# Side-chain replacements in a nanobody against CutA

The target is the divalent-cation tolerance protein CutA from Moorena sp. SIO4G3.

Target sequence: MKLYYVTLNTTEEASKISKALLEQKLAVCTNWFPITCAYSWEGKIVEEPETVLIIKTQSGYREEIEQVIAKHITYTNLIAEISPESVNSGFMEWLNKDVYPKA

Starting nanobody, numbered sequentially rather than by an antibody scheme: QVQLQESGGGLVQPGGSLRLSCAASGSVSLINWMGWYRQVPGKERELVATISNVGVEEFADSARGRFTISRGNAKNTVYLQMNNLKPEDTAVYYCWSIYGFKRPRETWGQGTQVTVSS

The two are predicted to dock like this:
Amino acid sequence: MKLYYVTLNTTEEASKISKALLEQKLAVCTNWFPITCAYSWEGKIVEEPETVLIIKTQSGYREEIEQVIAKHITYTNLIAEISPESVNSGFMEWLNKDVYPKA
Amino acid sequence: QVQLQESGGGLVQPGGSLRLSCAASGSVSLINWMGWYRQVPGKERELVATISNVGVEEFADSARGRFTISRGNAKNTVYLQMNNLKPEDTAVYYCWSIYGFKRPRETWGQGTQVTVSS
Repeated sequence: MKLYYVTLNTTEEASKISKALLEQKLAVCTNWFPITCAYSWEGKIVEEPETVLIIKTQSGYREEIEQVIAKHITYTNLIAEISPESVNSGFMEWLNKDVYPKA
Repeated sequence: QVQLQESGGGLVQPGGSLRLSCAASGSVSLINWMGWYRQVPGKERELVATISNVGVEEFADSARGRFTISRGNAKNTVYLQMNNLKPEDTAVYYCWSIYGFKRPRETWGQGTQVTVSS
């Protein structure tokens, strides 16, 4: 399986992207939660709300996932692909039933 | 910063074709979307077609089926192929781009006139 750690500006974006991914069978499940983002902007440290979206899926869907995200945002964000070392078998059974393995 | 330069506008008869080009320069690796808007005098700019850095395309209903959008090999140039042009397509066509992290910035070209005369 793959996890995607995705940063977004709003929870509304996370909700819309999650719905699109689930409808297209590109993910078995998603999570999102609010965070505080700190970064440098025009010489100052700013703190702003963001939303993290976690996408749980099979290998091989990166391009399709990036295309779905691109439809909902206009800014550059983080889309980090994470390969878990191991996943419990019950979750893998659910994933394999809902999202067909890709190469 | 990103700068945009349009070309390819002109005068064409109804049913004709034109190809618009837009070349981006500057911070081009930060471009998220590029595309075309048009403006008829007295009206607001309206979307014609846009393409994302991952190849997602968006079209206005008036353009769908007649216009195509594509990008050049280096991804810094965007082309609008306009076929079966109608008098209502007469407008100034602006290249548009949005770029940057979190707080994206828009940039516009100078505009190129397209005139479809009957």

All structures and binding outcomes here are computed predictions, not measurements.

## CDR1, CDR2 and CDR3 around target Gln67 and Thr76

The first design, with binder replacements p.Leu30Ser and p.Val54Gly, is predicted to leave the nanobody far less able to bind than the starting sequence. Binder Leu30 in CDR1 only grazes target Thr76, while Val54 in CDR2 rests against target Gln67 and hydrogen-bonds to it through its backbone. The variant cannot be placed reliably, so lost nonpolar surface is only a possible explanation. The starting sequence stays.

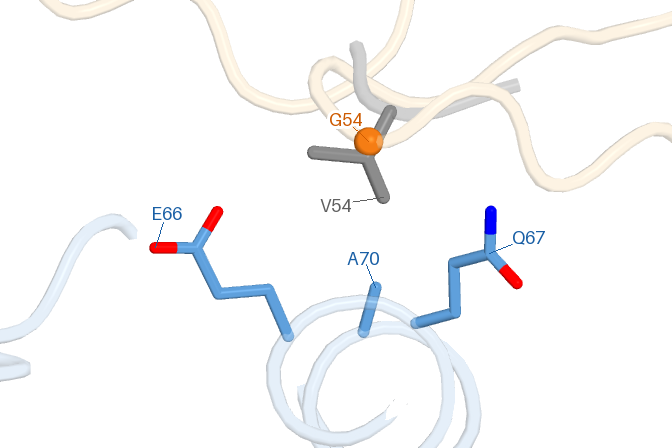
Binder p.Val54Gly, with the old residue in gray, the new in orange, and target Glu66, Gln67 and Ala70 in blue. These views use one predicted model apiece and draw its polar contacts as dashes; only those that persist from model to model count as bonds in the text.

Carrying p.Ser52Thr and p.Gly100Asn, the binder is expected to bind far worse than the start, and no convincing complex forms. Binder Ser52 lies at the margin, by target Ala70, whereas Gly100 in CDR3 bonds backbone to backbone with target Thr76. Such a close approach may leave no room for a side chain, though the pair's effects cannot be separated.

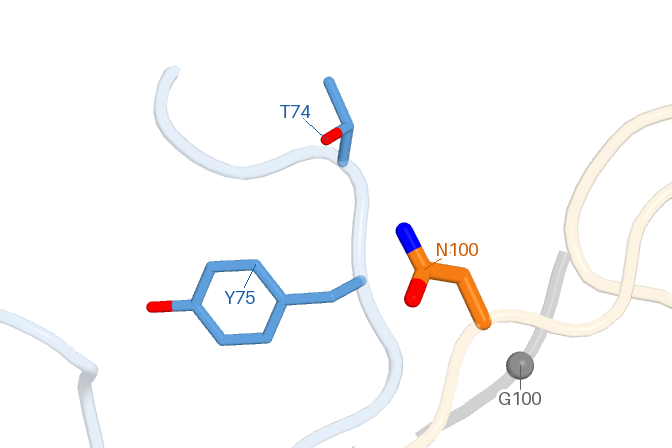
Binder p.Gly100Asn beside target Thr74 and Tyr75.

The change to p.Asn32Leu and p.Val56Pro seems to hurt predicted binding badly, leaving the binder's position uncertain. Binder Asn32 lies against target Thr74 and Tyr75 and hydrogen-bonds to Thr76 and the Thr74 backbone. Binder Val56 leans on Gln67 and Lys71 of the target's helix. Leucine may fit poorly against this polar loop, and proline could distort CDR2.

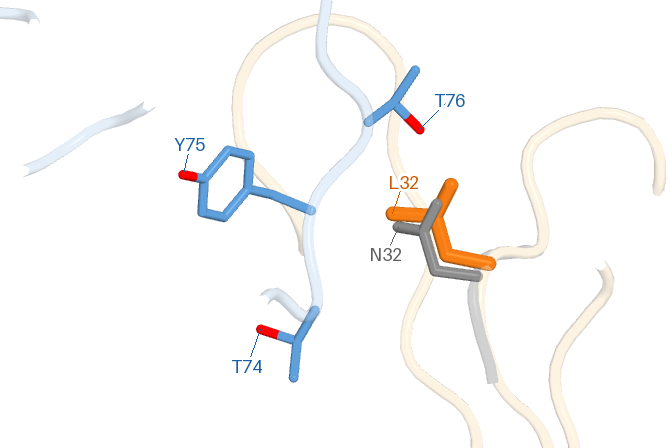
Binder p.Asn32Leu, overlaid on the earlier design's pose, with target Thr74, Tyr75 and Thr76.

## CDR3 between the target's loop and strands

Modelled binding after p.Ile98Arg and p.Phe101His is far worse than that of the start. Binder Ile98 covers target Thr74, and binder Phe101 covers target Thr76. Threonine offers a methyl group to nonpolar neighbours, which these more polar replacements may suit less well, but there is no trustworthy complex to inspect.

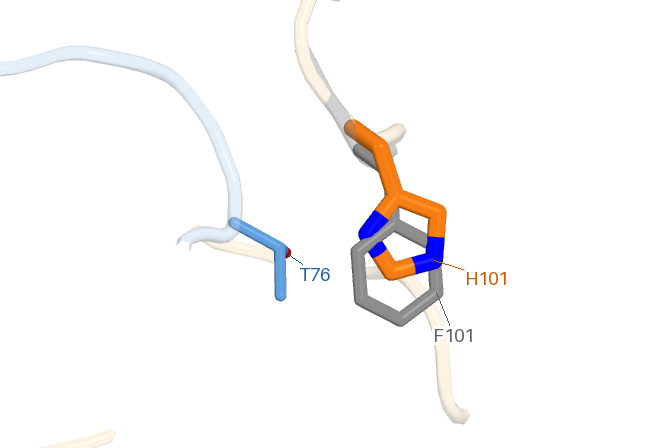
Binder p.Phe101His next to target Thr76.

The variant with p.Glu58Tyr and p.Arg103Leu is predicted to be much less able to bind, and its placement is unresolved. Binder Glu58 only brushes target Lys71. Binder Arg103 does more, hydrogen-bonding to target Tyr39, lying against Trp41 and forming a salt bridge with Glu48. Leucine can supply neither polar interaction, which may contribute to the decline.

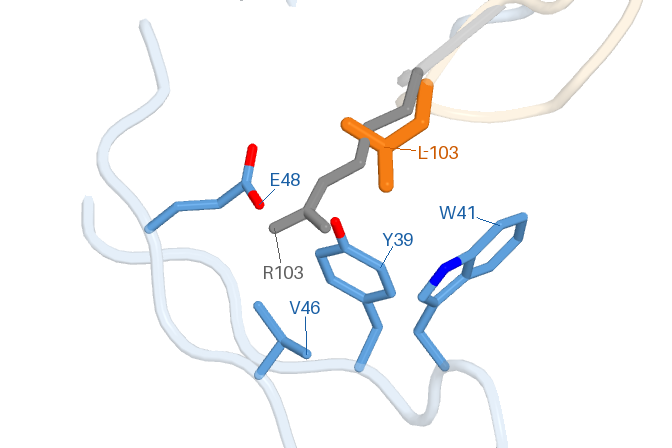
Binder p.Arg103Leu among target Tyr39, Trp41, Val46 and Glu48.

With p.Ile98Glu and p.Pro104Thr, the binder is computed to bind far worse, so the start remains the best design so far. Binder Ile98 and Pro104 both meet target Thr74, and the proline also touches Tyr75. The variant gives no dependable arrangement. Plausibly, a carboxylate is costly to bury here, and threonine loosens a loop that proline holds in shape.

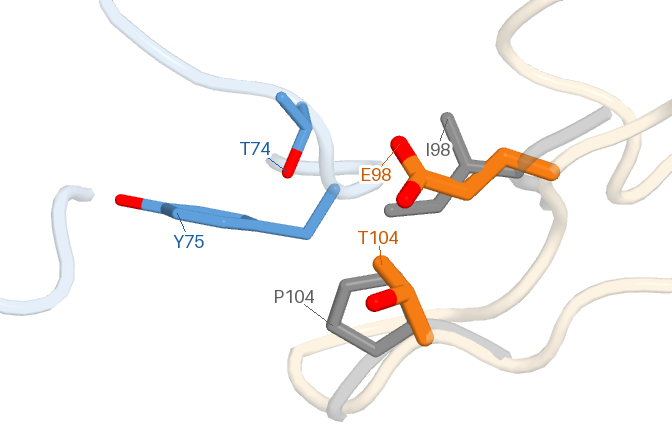
Binder p.Pro104Thr and p.Ile98Glu facing target Thr74 and Tyr75.

The change to p.Val56Asn and p.Arg103His seems to help predicted binding, and this becomes the best design so far. Binder Asn56 keeps valine's contact with target Lys71 and exchanges packing against Gln67 for a hydrogen bond to its backbone. Binder His103 gives up arginine's contacts with target Tyr39 and Trp41, and replaces the Glu48 salt bridge with a hydrogen bond and close packing. A salt bridge is evidently dispensable at 103, although either replacement could account for the gain.

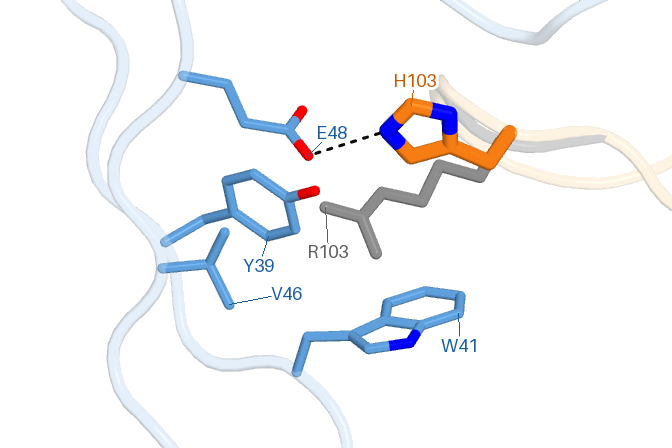
Binder p.Arg103His with target Tyr39, Trp41, Val46 and Glu48.

## The target's helix, threonine loop and glutamate pair

Predicted binding after p.Val54Ser and p.Phe101His is worse than that of the best design so far, and neither is kept. Binder Ser54 preserves valine's backbone hydrogen bond and packing with target Gln67 but no longer reaches Glu66. Binder His101 sits on target Thr76 as phenylalanine does. Reduced coverage of the helix is the visible difference, though histidine's polarity may also carry a cost.

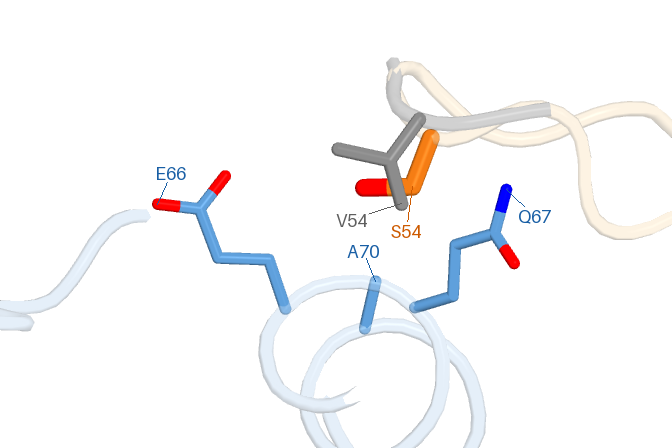
Binder p.Val54Ser against target Glu66, Gln67 and Ala70.

Carrying p.Asn32Ala and p.Lys102Arg, the binder is expected to bind better than the best design so far, and both replacements go forward. Binder Ala32 sheds asparagine's hydrogen bonds to target Thr74 and Thr76 yet still nestles against Thr74 and Tyr75. Binder Arg102 retains lysine's hydrogen bonds to target Asn9 and salt bridges with Glu48 and Glu50. It loses contact with target Tyr39, adds a hydrogen bond to the Pro49 backbone, and restores a main-chain bond to Thr76 seen in the starting complex. The broad guanidinium group may serve this cluster of acceptors better than lysine's amine, but its contribution is not isolated.

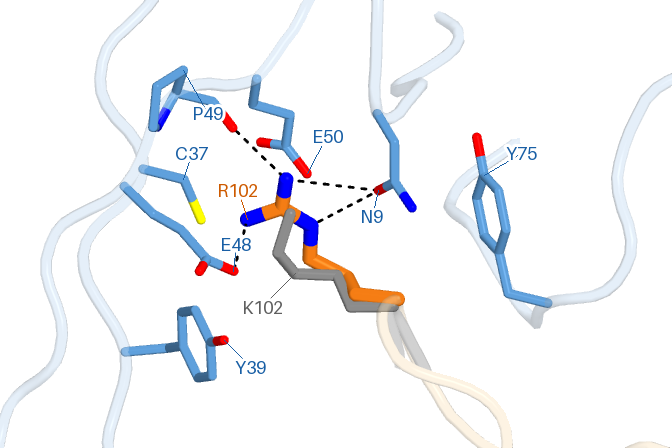
Binder p.Lys102Arg amid target residues including Asn9, Tyr39, Glu48, Pro49 and Glu50.

Adding p.Leu30Ala and p.Ala32Leu seems to hurt modelled binding severely, and the pair is dropped. Binder Ala30 keeps a backbone hydrogen bond to target Thr76 but loses the packing that Leu30 now provides there. Binder Leu32 reaches target Ile73 as well as Thr74 and Tyr75. Elsewhere, binder Val54 gains contact with target Glu66, while binder Trp33 loses its hydrogen bond to the target's Ile73 backbone. Bulk at 32 may displace its neighbour, so added contact need not mean a better fit.

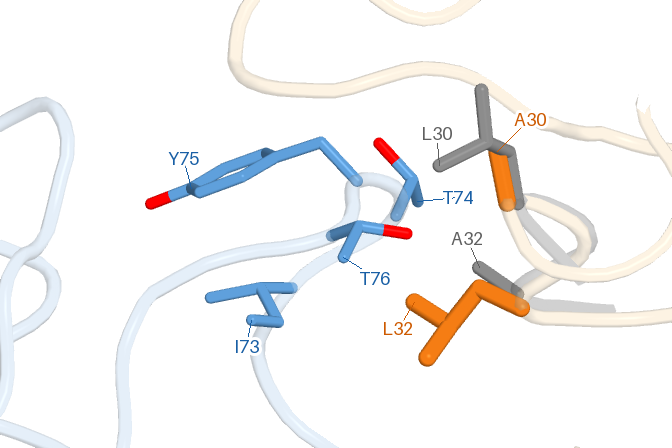
Binder p.Ala32Leu and p.Leu30Ala along target Ile73, Thr74, Tyr75 and Thr76.

## The centre of CDR3 and its neighbours

The p.Gly100Asn and p.His103Tyr variant is predicted to leave the binder far less able to bind, with no credible docking. In the best design so far, binder Gly100 pairs with the backbone of target Thr76, and binder His103 bonds to target Glu48. Asparagine may disturb the backbone pairing, and tyrosine may be unable to reproduce histidine's geometry. Neither is retained.

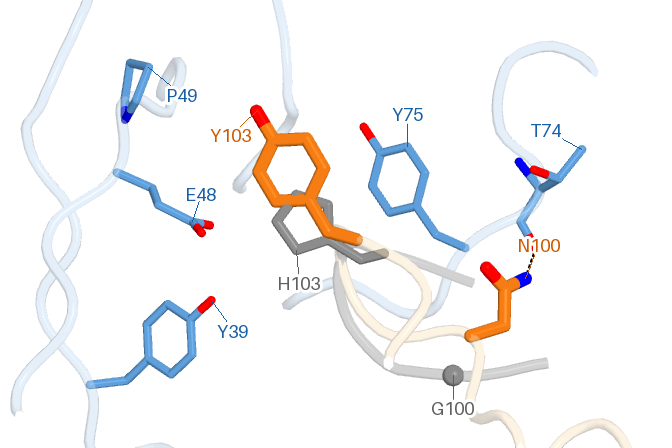
Binder p.Gly100Asn and p.His103Tyr with target Tyr39, Glu48, Pro49, Thr74 and Tyr75.

Bearing p.Trp33Ile and p.Arg102Leu, the binder is computed to bind far worse than the best design so far and finds no settled position. Binder Trp33 hydrogen-bonds to the target backbone at Ala70 and Ile73 and touches Thr74, while binder Arg102 engages target Asn9, Glu48 and Glu50. Aliphatic side chains offer neither donors nor charge, which probably leaves these polar groups poorly partnered.

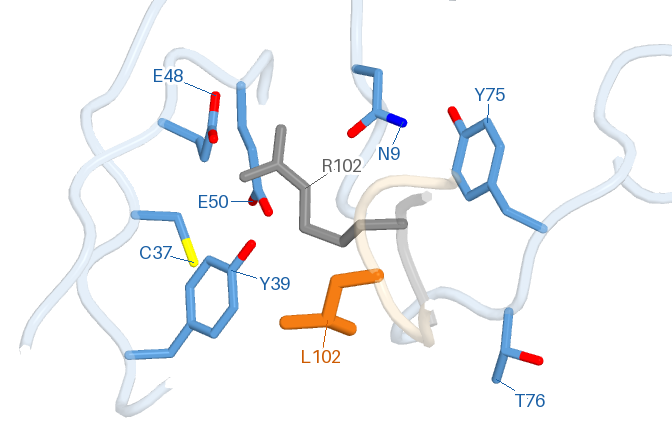
Binder p.Arg102Leu near target residues including Asn9, Glu48, Glu50 and Thr76.

The change to p.Gly100Tyr and p.Arg102Met appears to weaken predicted binding greatly, and it is set aside. No reliable complex emerges, so the explanation rests on the old contacts. Methionine is long but cannot make arginine's salt bridges to target Glu48 and Glu50, and tyrosine puts a ring where the binder's backbone approaches target Thr76.

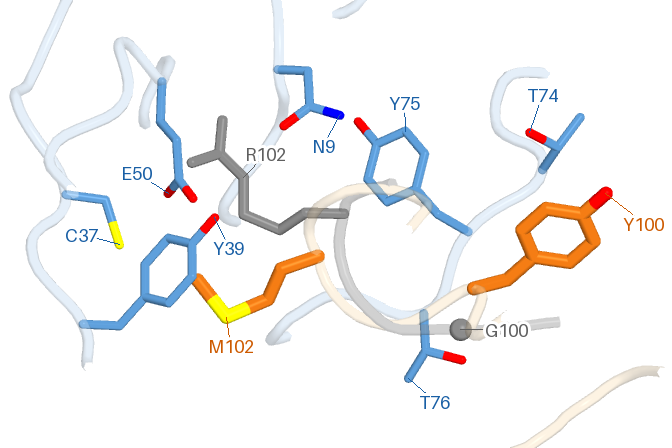
Binder p.Arg102Met and p.Gly100Tyr with target residues including Asn9, Glu50, Thr74 and Thr76.

Expected binding after p.Ile98Gly and p.Arg102Lys is far worse than that of the best design so far. Binder Gly98 scarcely reaches target Thr74, and binder Pro104 loses its hold on that residue too. Binder Lys102 keeps the salt bridges and regains target Tyr39, but lacks arginine's side-chain hydrogen bonds to Asn9 and the Pro49 backbone, as well as its packing against the glutamates. Since earlier designs accommodate lysine, uncovering target Thr74 may be a substantial part of the loss.

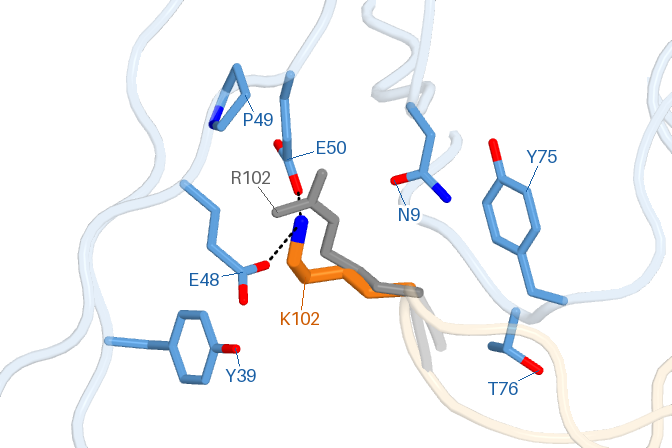
Binder p.Arg102Lys among target residues including Asn9, Tyr39, Glu48, Pro49 and Glu50.

## The target surface from Glu66 to Asn77

The variant with p.Val54Leu and p.Pro104His is modelled as far less able to bind, without a well-defined complex, and is discarded. Binder Val54 fits against target Gln67, and binder Pro104 against target Thr74 and Tyr75. Both replacements are larger and may crowd these sites, and histidine also removes proline's restraint on CDR3.

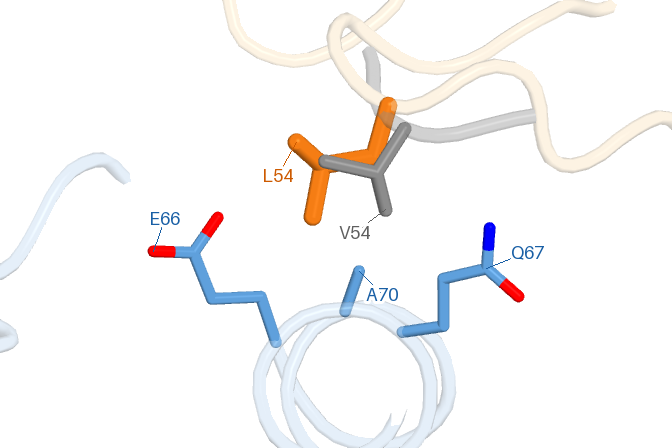
Binder p.Val54Leu beside target Glu66, Gln67 and Ala70.

Carrying p.Gly100Ile and p.Phe101Met, the binder is predicted to bind far worse than the best design so far, and its orientation is uncertain. Isoleucine puts a branched side chain beside the backbone bond to target Thr76, while methionine removes the ring lying over target Thr76 and Asn77. Asparagine, tyrosine and isoleucine at binder position 100 all accompany large losses, suggesting a need for glycine, although none is tested alone.

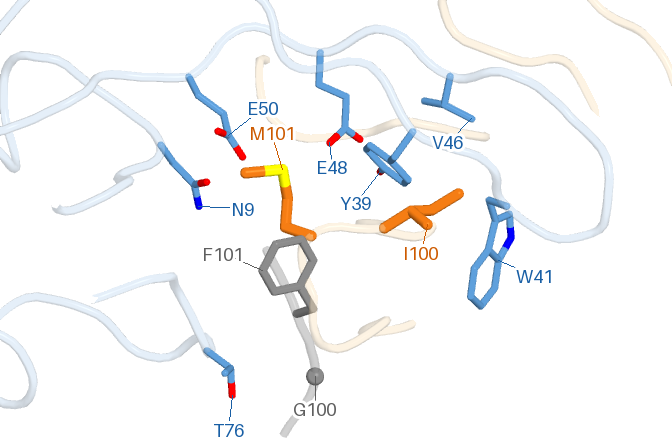
Binder p.Phe101Met and p.Gly100Ile with target residues including Asn9, Tyr39, Glu48 and Thr76.

The change to p.Asn53Tyr and p.Phe101Tyr seems to help computed binding, giving a new best design so far. Binder Asn53 only skims target Ala70, whereas Tyr53 lies against it and hydrogen-bonds to Glu66. Binder Val54 also gains contact with that glutamate, while binder Trp33 loses its bond to the target's Ala70 backbone. Binder Tyr101 preserves phenylalanine's contacts with target Thr76 and Asn77. Tyrosine's ring and hydroxyl at 53 appear well matched to an alanine next to a glutamate, but a contribution from 101 cannot be excluded.

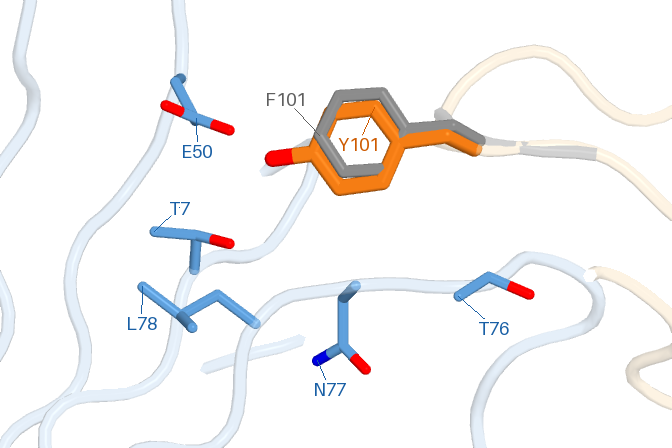
Binder p.Phe101Tyr with target Thr7, Glu50, Thr76, Asn77 and Leu78.

Predicted binding after p.Ile31Leu and p.Asn56Gln is far worse than that of the best design so far, and the binder cannot be positioned with any assurance. Binder Ile31 has only glancing contact with target Thr76, and binder Asn56 by now simply rests on target Lys71. These contacts do not explain so large a loss from such conservative replacements.

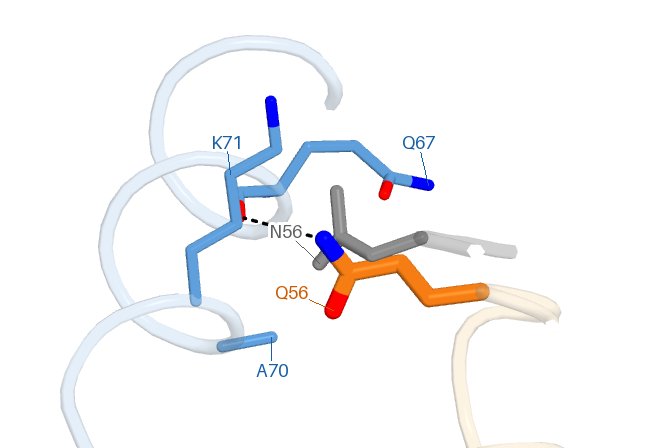
Binder p.Asn56Gln near target Gln67, Ala70 and Lys71.

## The whole interface

The best design overall carries p.Asn32Ala, p.Asn53Tyr, p.Val56Asn, p.Phe101Tyr, p.Lys102Arg and p.Arg103His. It is predicted to bind far better than the start, with moderate confidence in the modelled interface.

Final sequence: QVQLQESGGGLVQPGGSLRLSCAASGSVSLIAWMGWYRQVPGKERELVATISYVGNEEFADSARGRFTISRGNAKNTVYLQMNNLKPEDTAVYYCWSIYGYRHPRETWGQGTQVTVSS

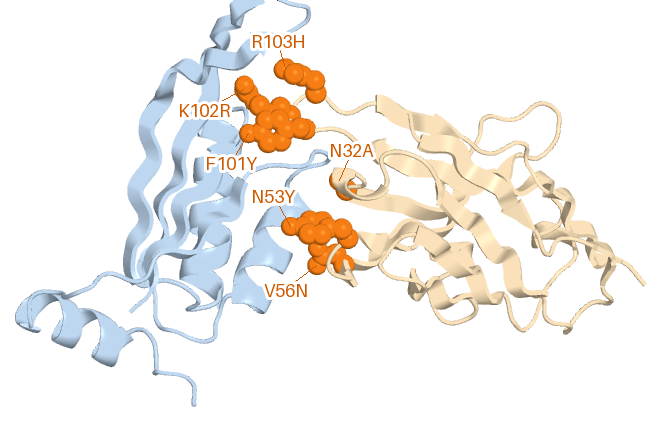
The final complex, with CutA in pale blue, the nanobody in pale orange and the side chains that differ from the start as orange spheres.

The predictions favor a binder that closely covers the target loop from Ile73 to Asn77. On the binder, that means glycine at 100 for backbone pairing, nonpolar Leu30, Ile98 and Pro104, a small residue at 32, a hydrogen-bonding Trp33, and tyrosine or phenylalanine at 101. Opposite target Glu48 and Glu50, they favor a positive charge at binder position 102, preferably arginine, with histidine beside it at 103. Along the target's helix, they favor binder Tyr53, Val54 and Asn56, which combine packing with hydrogen bonding.

Because every replacement comes paired with another, these preferences are inferences. With that caution, the predictions argue against giving the binder a side chain at 100, leucine at 32, charge or glycine at 98, or an uncharged residue at 102, and against replacing Val54 or Pro104.